The starting design is an 86-residue helical minibinder set against dynein light chain roadblock from Bilateria.

Target sequence: MTPVEETLKRIQSHKGVIGTMVVNAEGIPIRTTLDNSTTVQYAGLLHHLTMKAKSTVRDIDPQNDLTFLRIRSKKHEIMVAPDKEYLLIVIQNPCE

Starting design: ESDKEKKEFGEKFDEVWDNSDKMSNKEVLEKLIKIWEEILKASGESEDAKEVYEKFLIAVKAKSESKRNMEILARIFLLMFILRLQ

The binder's fourth helix lies across the target's strands, placing I72, L73, I76, F77 and M80 on a hydrophobic surface that includes target F68, M79, A81, L88 and V90. Binder L79 reaches between these strands and the target's N-terminal helix, which the binder's first helix also touches. Polar contacts flank this core, with binder R68 and N69 at one end and K55 and R84 at the other. All structures and binding effects described here come from computation rather than experiment. Each mutant is built on and compared with the reference, the best design so far.

The first mutant combines A59I and I72Y. Binder A59 rests on target F68, and I72 on target H14 and V90. Predicted affinity falls. I59 keeps its partner, but Y72 trades V90 for target V17, M79 and Q92, while binder R68 loses hydrogen bonds to target K15 and Q92. The large ring may crowd this polar network.

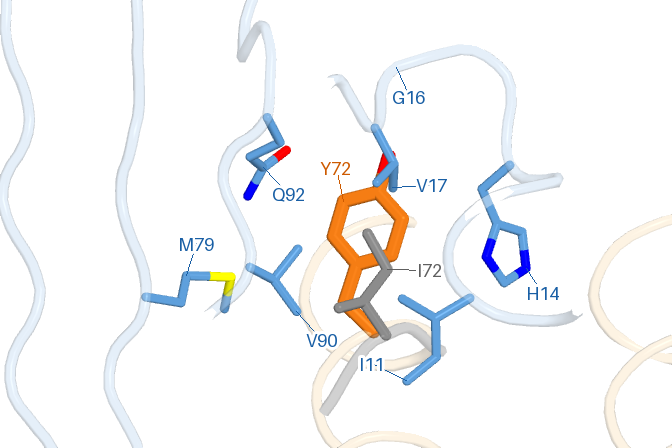
I72Y near target H14, V90 and Q92, with the old side chain gray, the new one orange and target residues blue. Each close-up shows one of several predicted models, with close polar atoms joined by dashes; some don't hold up in repeat predictions, and the text doesn't count them.

D14E alters a salt bridge to target R10, while R68T replaces an arginine that touches target C95 and hydrogen-bonds to Q92 and the backbone of K15 and N93. This mutant is expected to be a weaker binder. E14 preserves the bridge, but T68 makes no lasting contact, probably because threonine cannot reach the target's loops.

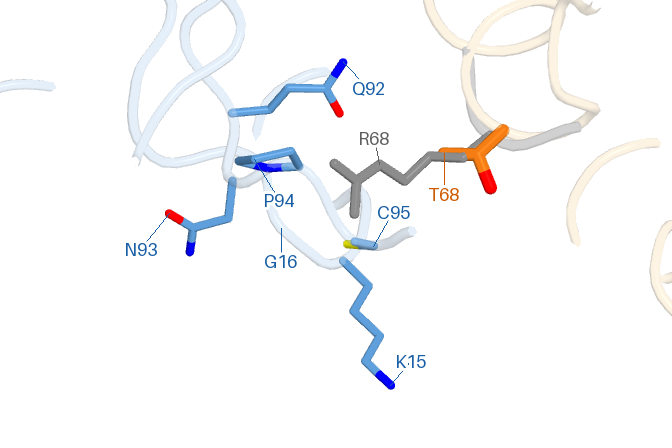
R68T beside target K15, Q92, N93 and C95.

E71W and L79K change a glutamate lying against target H14 and a leucine nestled among target V4, T7, L8 and L88. Predicted affinity falls sharply. W71 moves to target K15 and V17, K79 retains only L88, and the binder's first helix loses contact with target P3 and E6. Placing a charge in a hydrophobic pocket is a plausible cost.

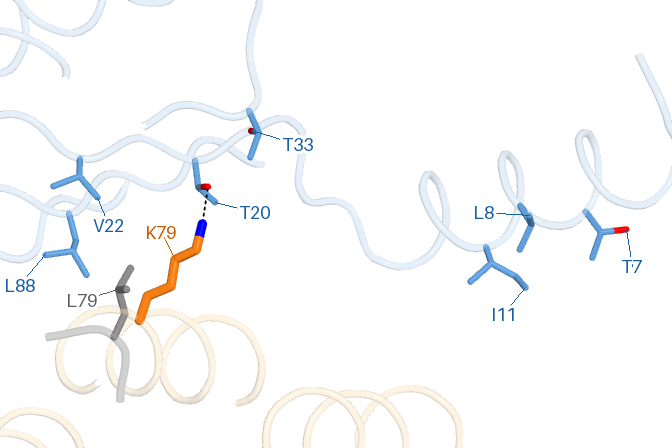
L79K among target T7, L8 and L88.

D14Y and R68N revisit the bridge to target R10 and the bonds to target K15, Q92 and N93. The pair is inferior by the score. Y14 leans on R10 without pairing charges, and N68 reaches target H14 and K15 but neither Q92 nor N93. Either loss could be responsible.

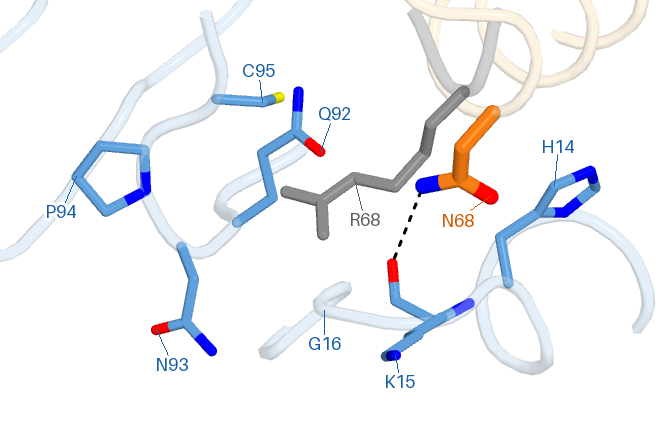
R68N with target H14, K15, Q92 and N93.

In the first helix, K6F and K7N replace lysines that touch target P3 and E6, respectively. Predicted affinity rises, and this mutant becomes the reference. F6 sits on P3, N7 only grazes target E6 and R10, and binder D48 gains a salt bridge to target K84. An aromatic ring may suit proline's nonpolar face better than lysine does, although the two mutations cannot be separated.

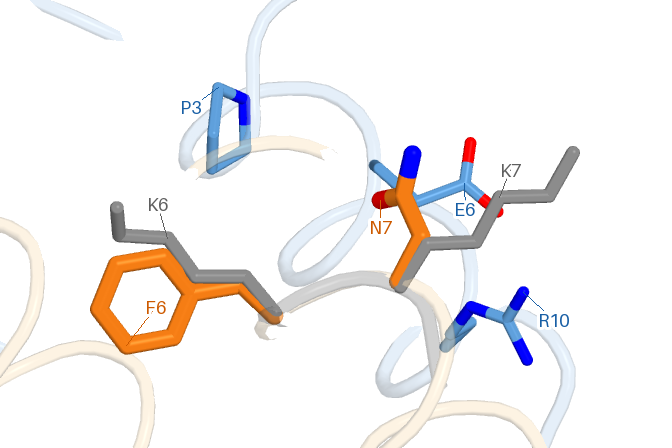
K6F and K7N facing target P3, E6 and R10.

I58A and I76V shorten two isoleucines, the former brushing target T67 and the latter seated on target M79, L88 and V90. Predicted affinity is essentially unchanged, so the reference stands. A58 has no stable partner and V76 touches only L88, suggesting that the extra bulk is dispensable.

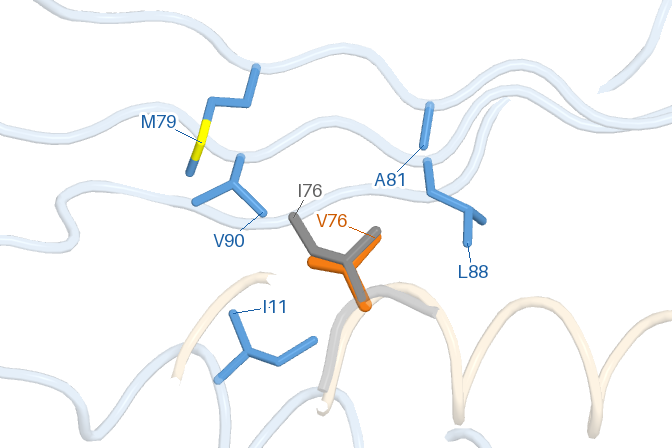
I76V over target M79, L88 and V90.

S66M changes a loop serine next to target C95, and R68S removes the arginine bonded to target K15, Q92 and N93. Predicted affinity is far lower. The complex cannot be modelled reliably, so no new contacts can be assigned, though losing the arginine's bonds may contribute.

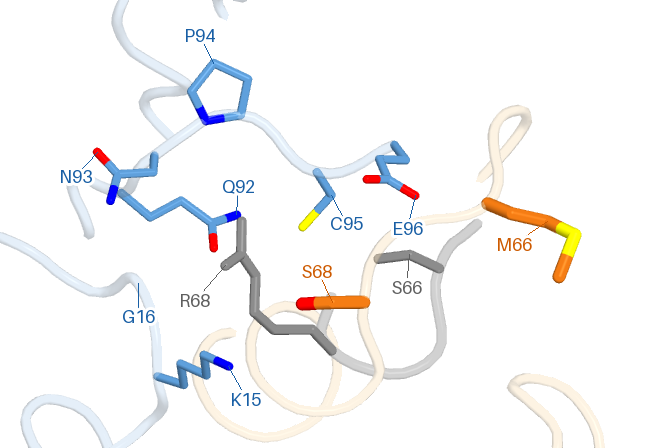
R68S and S66M, laid onto the earlier design's pose, near target K15, Q92 and C95.

At the binder's C-terminus, L83F replaces a leucine touching target V4, V22, Y86 and L88, and Q86W a glutamine skimming V4. Together they are expected to hurt greatly. Both new residues keep the old partners, and binder I82 loses target V4. These contacts hardly explain so large an effect.

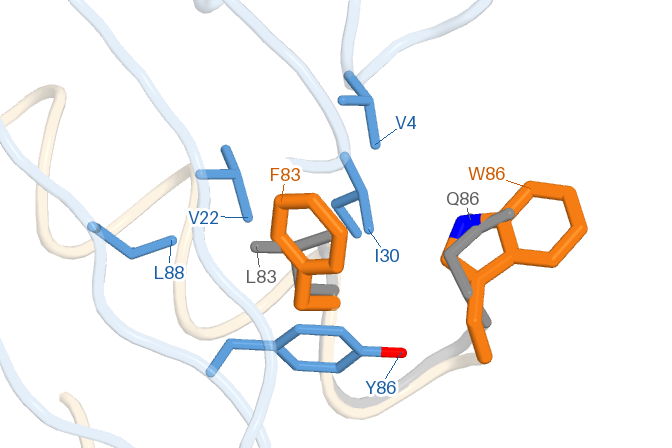
L83F and Q86W near target V4, V22, Y86 and L88.

D3I changes an aspartate against target P3, and N69F an asparagine hydrogen-bonded to target E77 and Q92. Predicted affinity is lower. I3 stays on P3, which binder F6 now leaves, and F69 lies against target F68, R70 and M79. The added packing may not repay the lost hydrogen bonds.

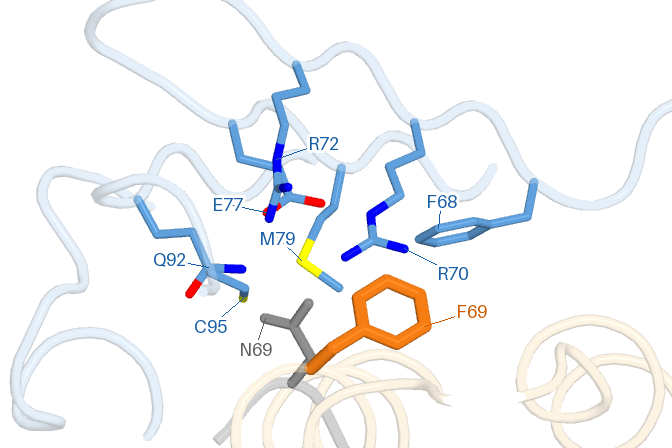
N69F among target F68, R70, E77, M79 and Q92.

Binder N7, loosely near target E6 and R10, and L73, resting on target F68 and M79, undergo the mutations N7E and L73I. The score hardly moves, and neither is kept. E7 approaches the like-charged E6, while I73 retains both partners, so a differently branched hydrophobic residue appears acceptable.

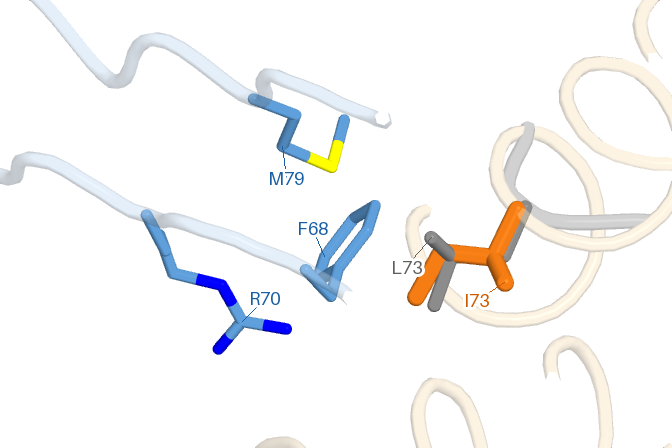
L73I against target F68 and M79.

E71Q alters a contact with target H14, and M80N replaces a methionine spanning target A81, D83 and L88. A weaker binder is expected. Q71 scarcely reaches H14, N80 loses A81, and binder D48 no longer pairs with target K84. Short, polar asparagine may cover this patch poorly.

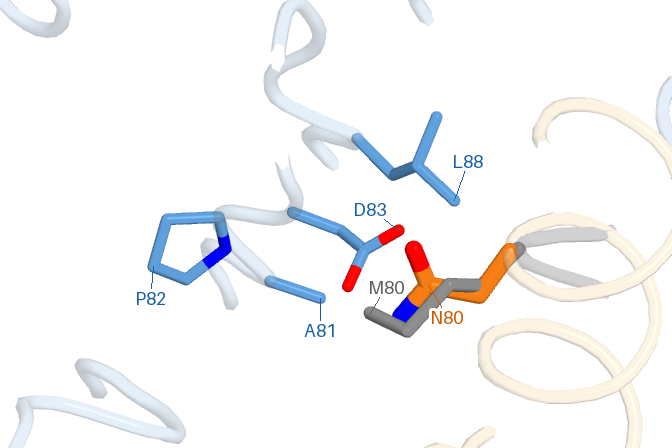
M80N beside target A81, D83 and L88.

R68D reverses the charge of the residue bonded to target K15, Q92 and N93, while I76Y enlarges the one on target M79, L88 and V90. The mutant is far inferior by the score. D68 merely brushes target H14. Y76 hydrogen-bonds to the backbone of target M79, A81 and L88, but this apparently cannot offset the missing arginine, or the ring's bulk carries its own cost.

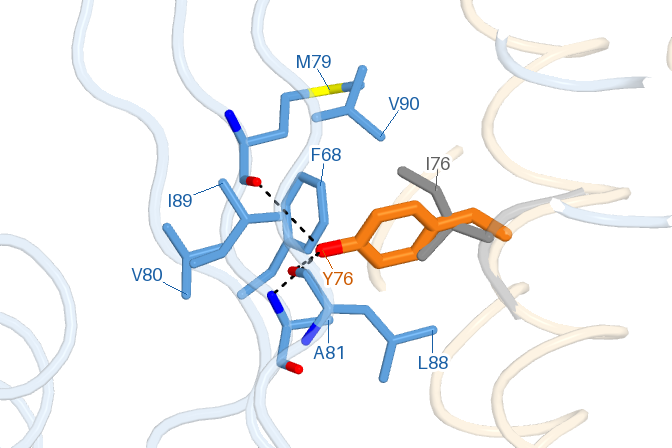
I76Y over target F68, M79, A81, L88 and V90.

R68M substitutes a long, nonpolar chain for that same hydrogen-bonding arginine, and L79F replaces the leucine among target V4, T7, L8 and L88. Predicted affinity falls steeply. M68 makes only glancing contacts, whereas F79 keeps the leucine's partners and adds target V22. Methionine's side chain cannot donate hydrogen bonds, a likely penalty, though the ring may also overfill its pocket.

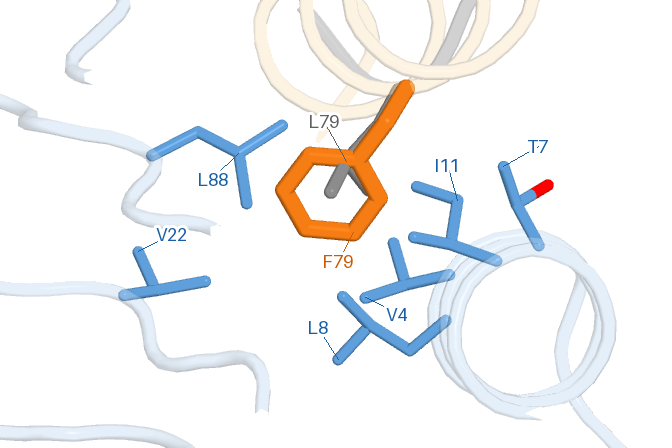
L79F among target V4, T7, L8, V22 and L88.

W17Y changes a first-helix tryptophan on target H14, and I76V again trims the isoleucine on target M79, L88 and V90. Predicted affinity is higher, and both mutations enter the reference. Y17 keeps H14 and adds a hydrogen bond to the backbone of target K15, while V76 touches only L88. Since I76V was neutral alongside I58A, the tyrosine is the likelier contributor, though it is not tested alone.

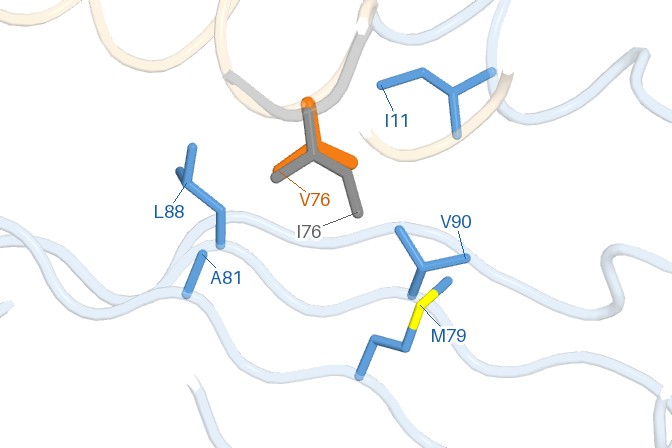
I76V near target I11, M79, L88 and V90.

D3N modifies the contact with target P3, and I72L a residue that now touches target H14, V17, M79 and V90. Predicted affinity holds level, leaving the reference in place. N3 remains on P3 and L72 keeps only H14 and V17, suggesting that extensive hydrophobic packing at binder position 72 is not essential.

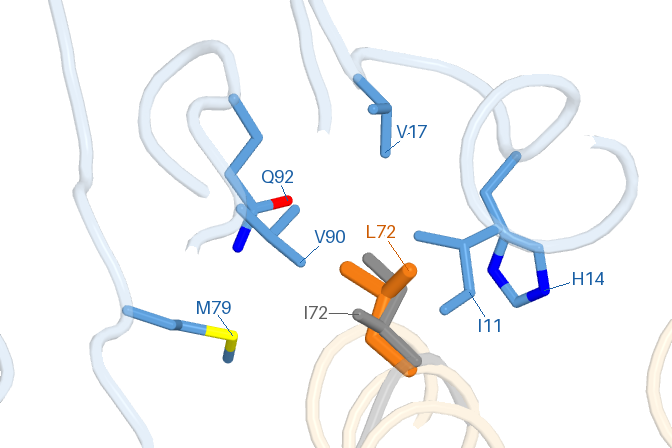
I72L among target H14, V17, M79 and V90.

K63N replaces a third-helix lysine with no persistent target contact, and I72T makes the residue on target H14, V17, M79 and V90 smaller and more polar. The mutant is expected to be a stronger binder and becomes the reference. N63 hydrogen-bonds to target R70, T72 bonds to H14 while still touching M79 and V90, and binder R68 gains a salt bridge to target E77. Threonine seems suited to this partly polar site, although either mutation could supply the gain.

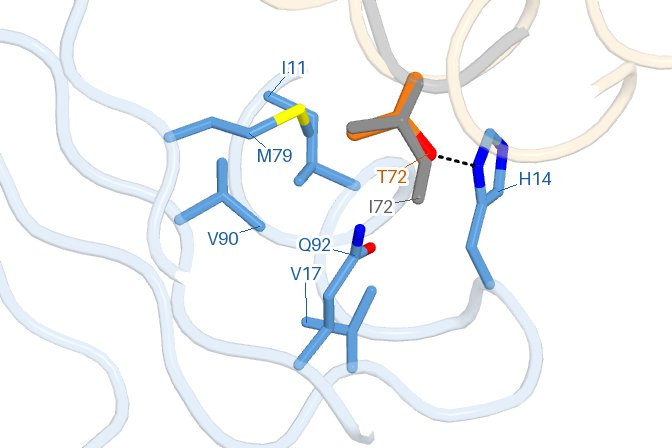
I72T beside target H14, M79 and V90.

S66N changes a loop serine that now lacks a steady partner, and M80Q the methionine on target A81, D83 and L88. The score is comparable, and neither is retained. N66 stays unengaged and Q80 touches only D83. Glutamine's length may make it a closer substitute than asparagine, but the contacts do not explain this tolerance.

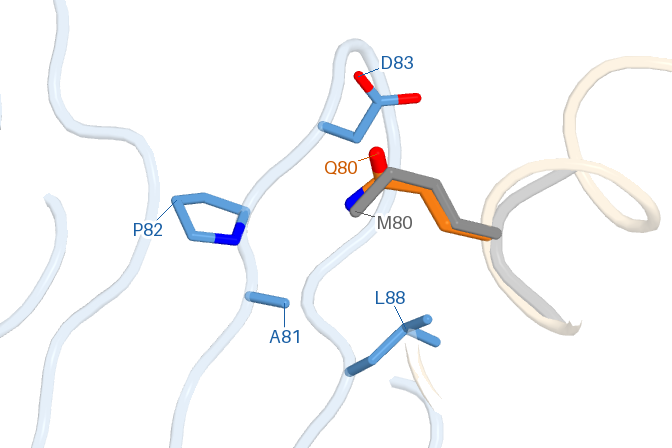
M80Q near target A81, D83 and L88.

The same loop mutation, S66N, is paired with R75L, replacing an arginine that lies against target R10, I11 and H14 and hydrogen-bonds to H14. Predicted affinity stays about the same, as does the choice of reference. N66 again finds no partner, while L75 preserves the packing. Relief of repulsion from R10 may balance the lost hydrogen bond.

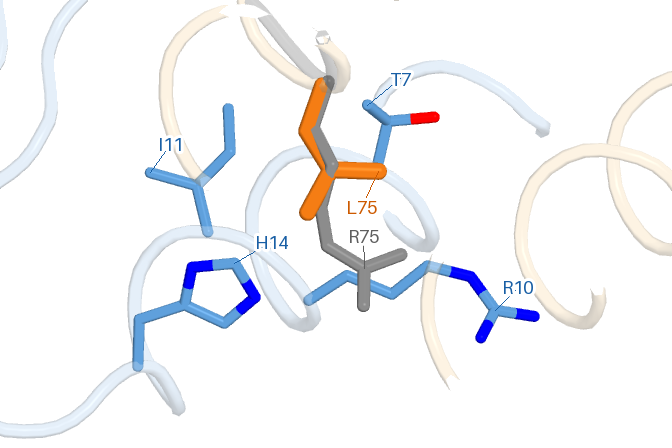
R75L against target R10, I11 and H14.

The best design overall carries K6F, K7N, W17Y, K63N, I72T and I76V. Its predicted affinity is far higher than that of the start, and its interface is modelled with confidence.

Final design: ESDKEFNEFGEKFDEVYDNSDKMSNKEVLEKLIKIWEEILKASGESEDAKEVYEKFLIAVKANSESKRNMETLARVFLLMFILRLQ

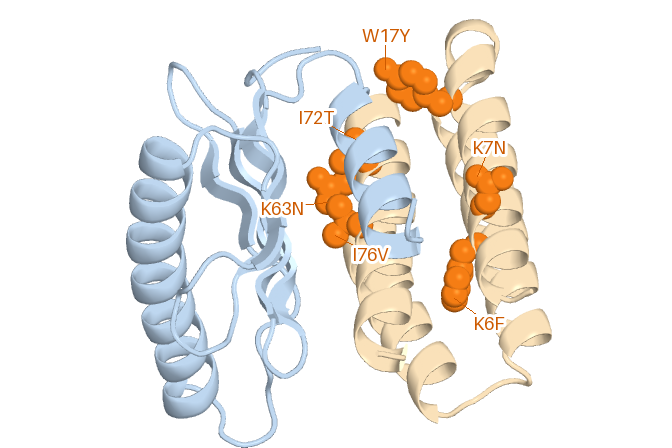
The final complex, with the target pale blue, the binder pale orange and side chains that differ from the start as orange spheres.

The predictions favor a binder whose fourth helix covers the target's hydrophobic strands with side chains of moderate size: leucine or isoleucine at binder position 73, valine or isoleucine at 76, and leucine at 79 and 83. Position 80 accepts methionine or glutamine. At the polar edge, they favor binder R68 reaching target E77 and the N93 backbone, and binder N69 bonding to target Q92. Every mutant lacking that arginine has lower predicted affinity, although each carries a second mutation.

Around this core, the favored combination sets binder F6 on target P3 and places hydrogen-bonding residues at binder positions 7, 17, 63 and 72, facing target R10, K15, R70 and H14, respectively. It also preserves salt bridges from binder D14 to target R10 and from binder K55 and R84 to target D83. As far as paired mutations allow a judgment, the predictions argue against replacing binder R68, putting a charge at 79 or asparagine at 80, and introducing aromatic rings at 69, 72, 76, 79 or 83.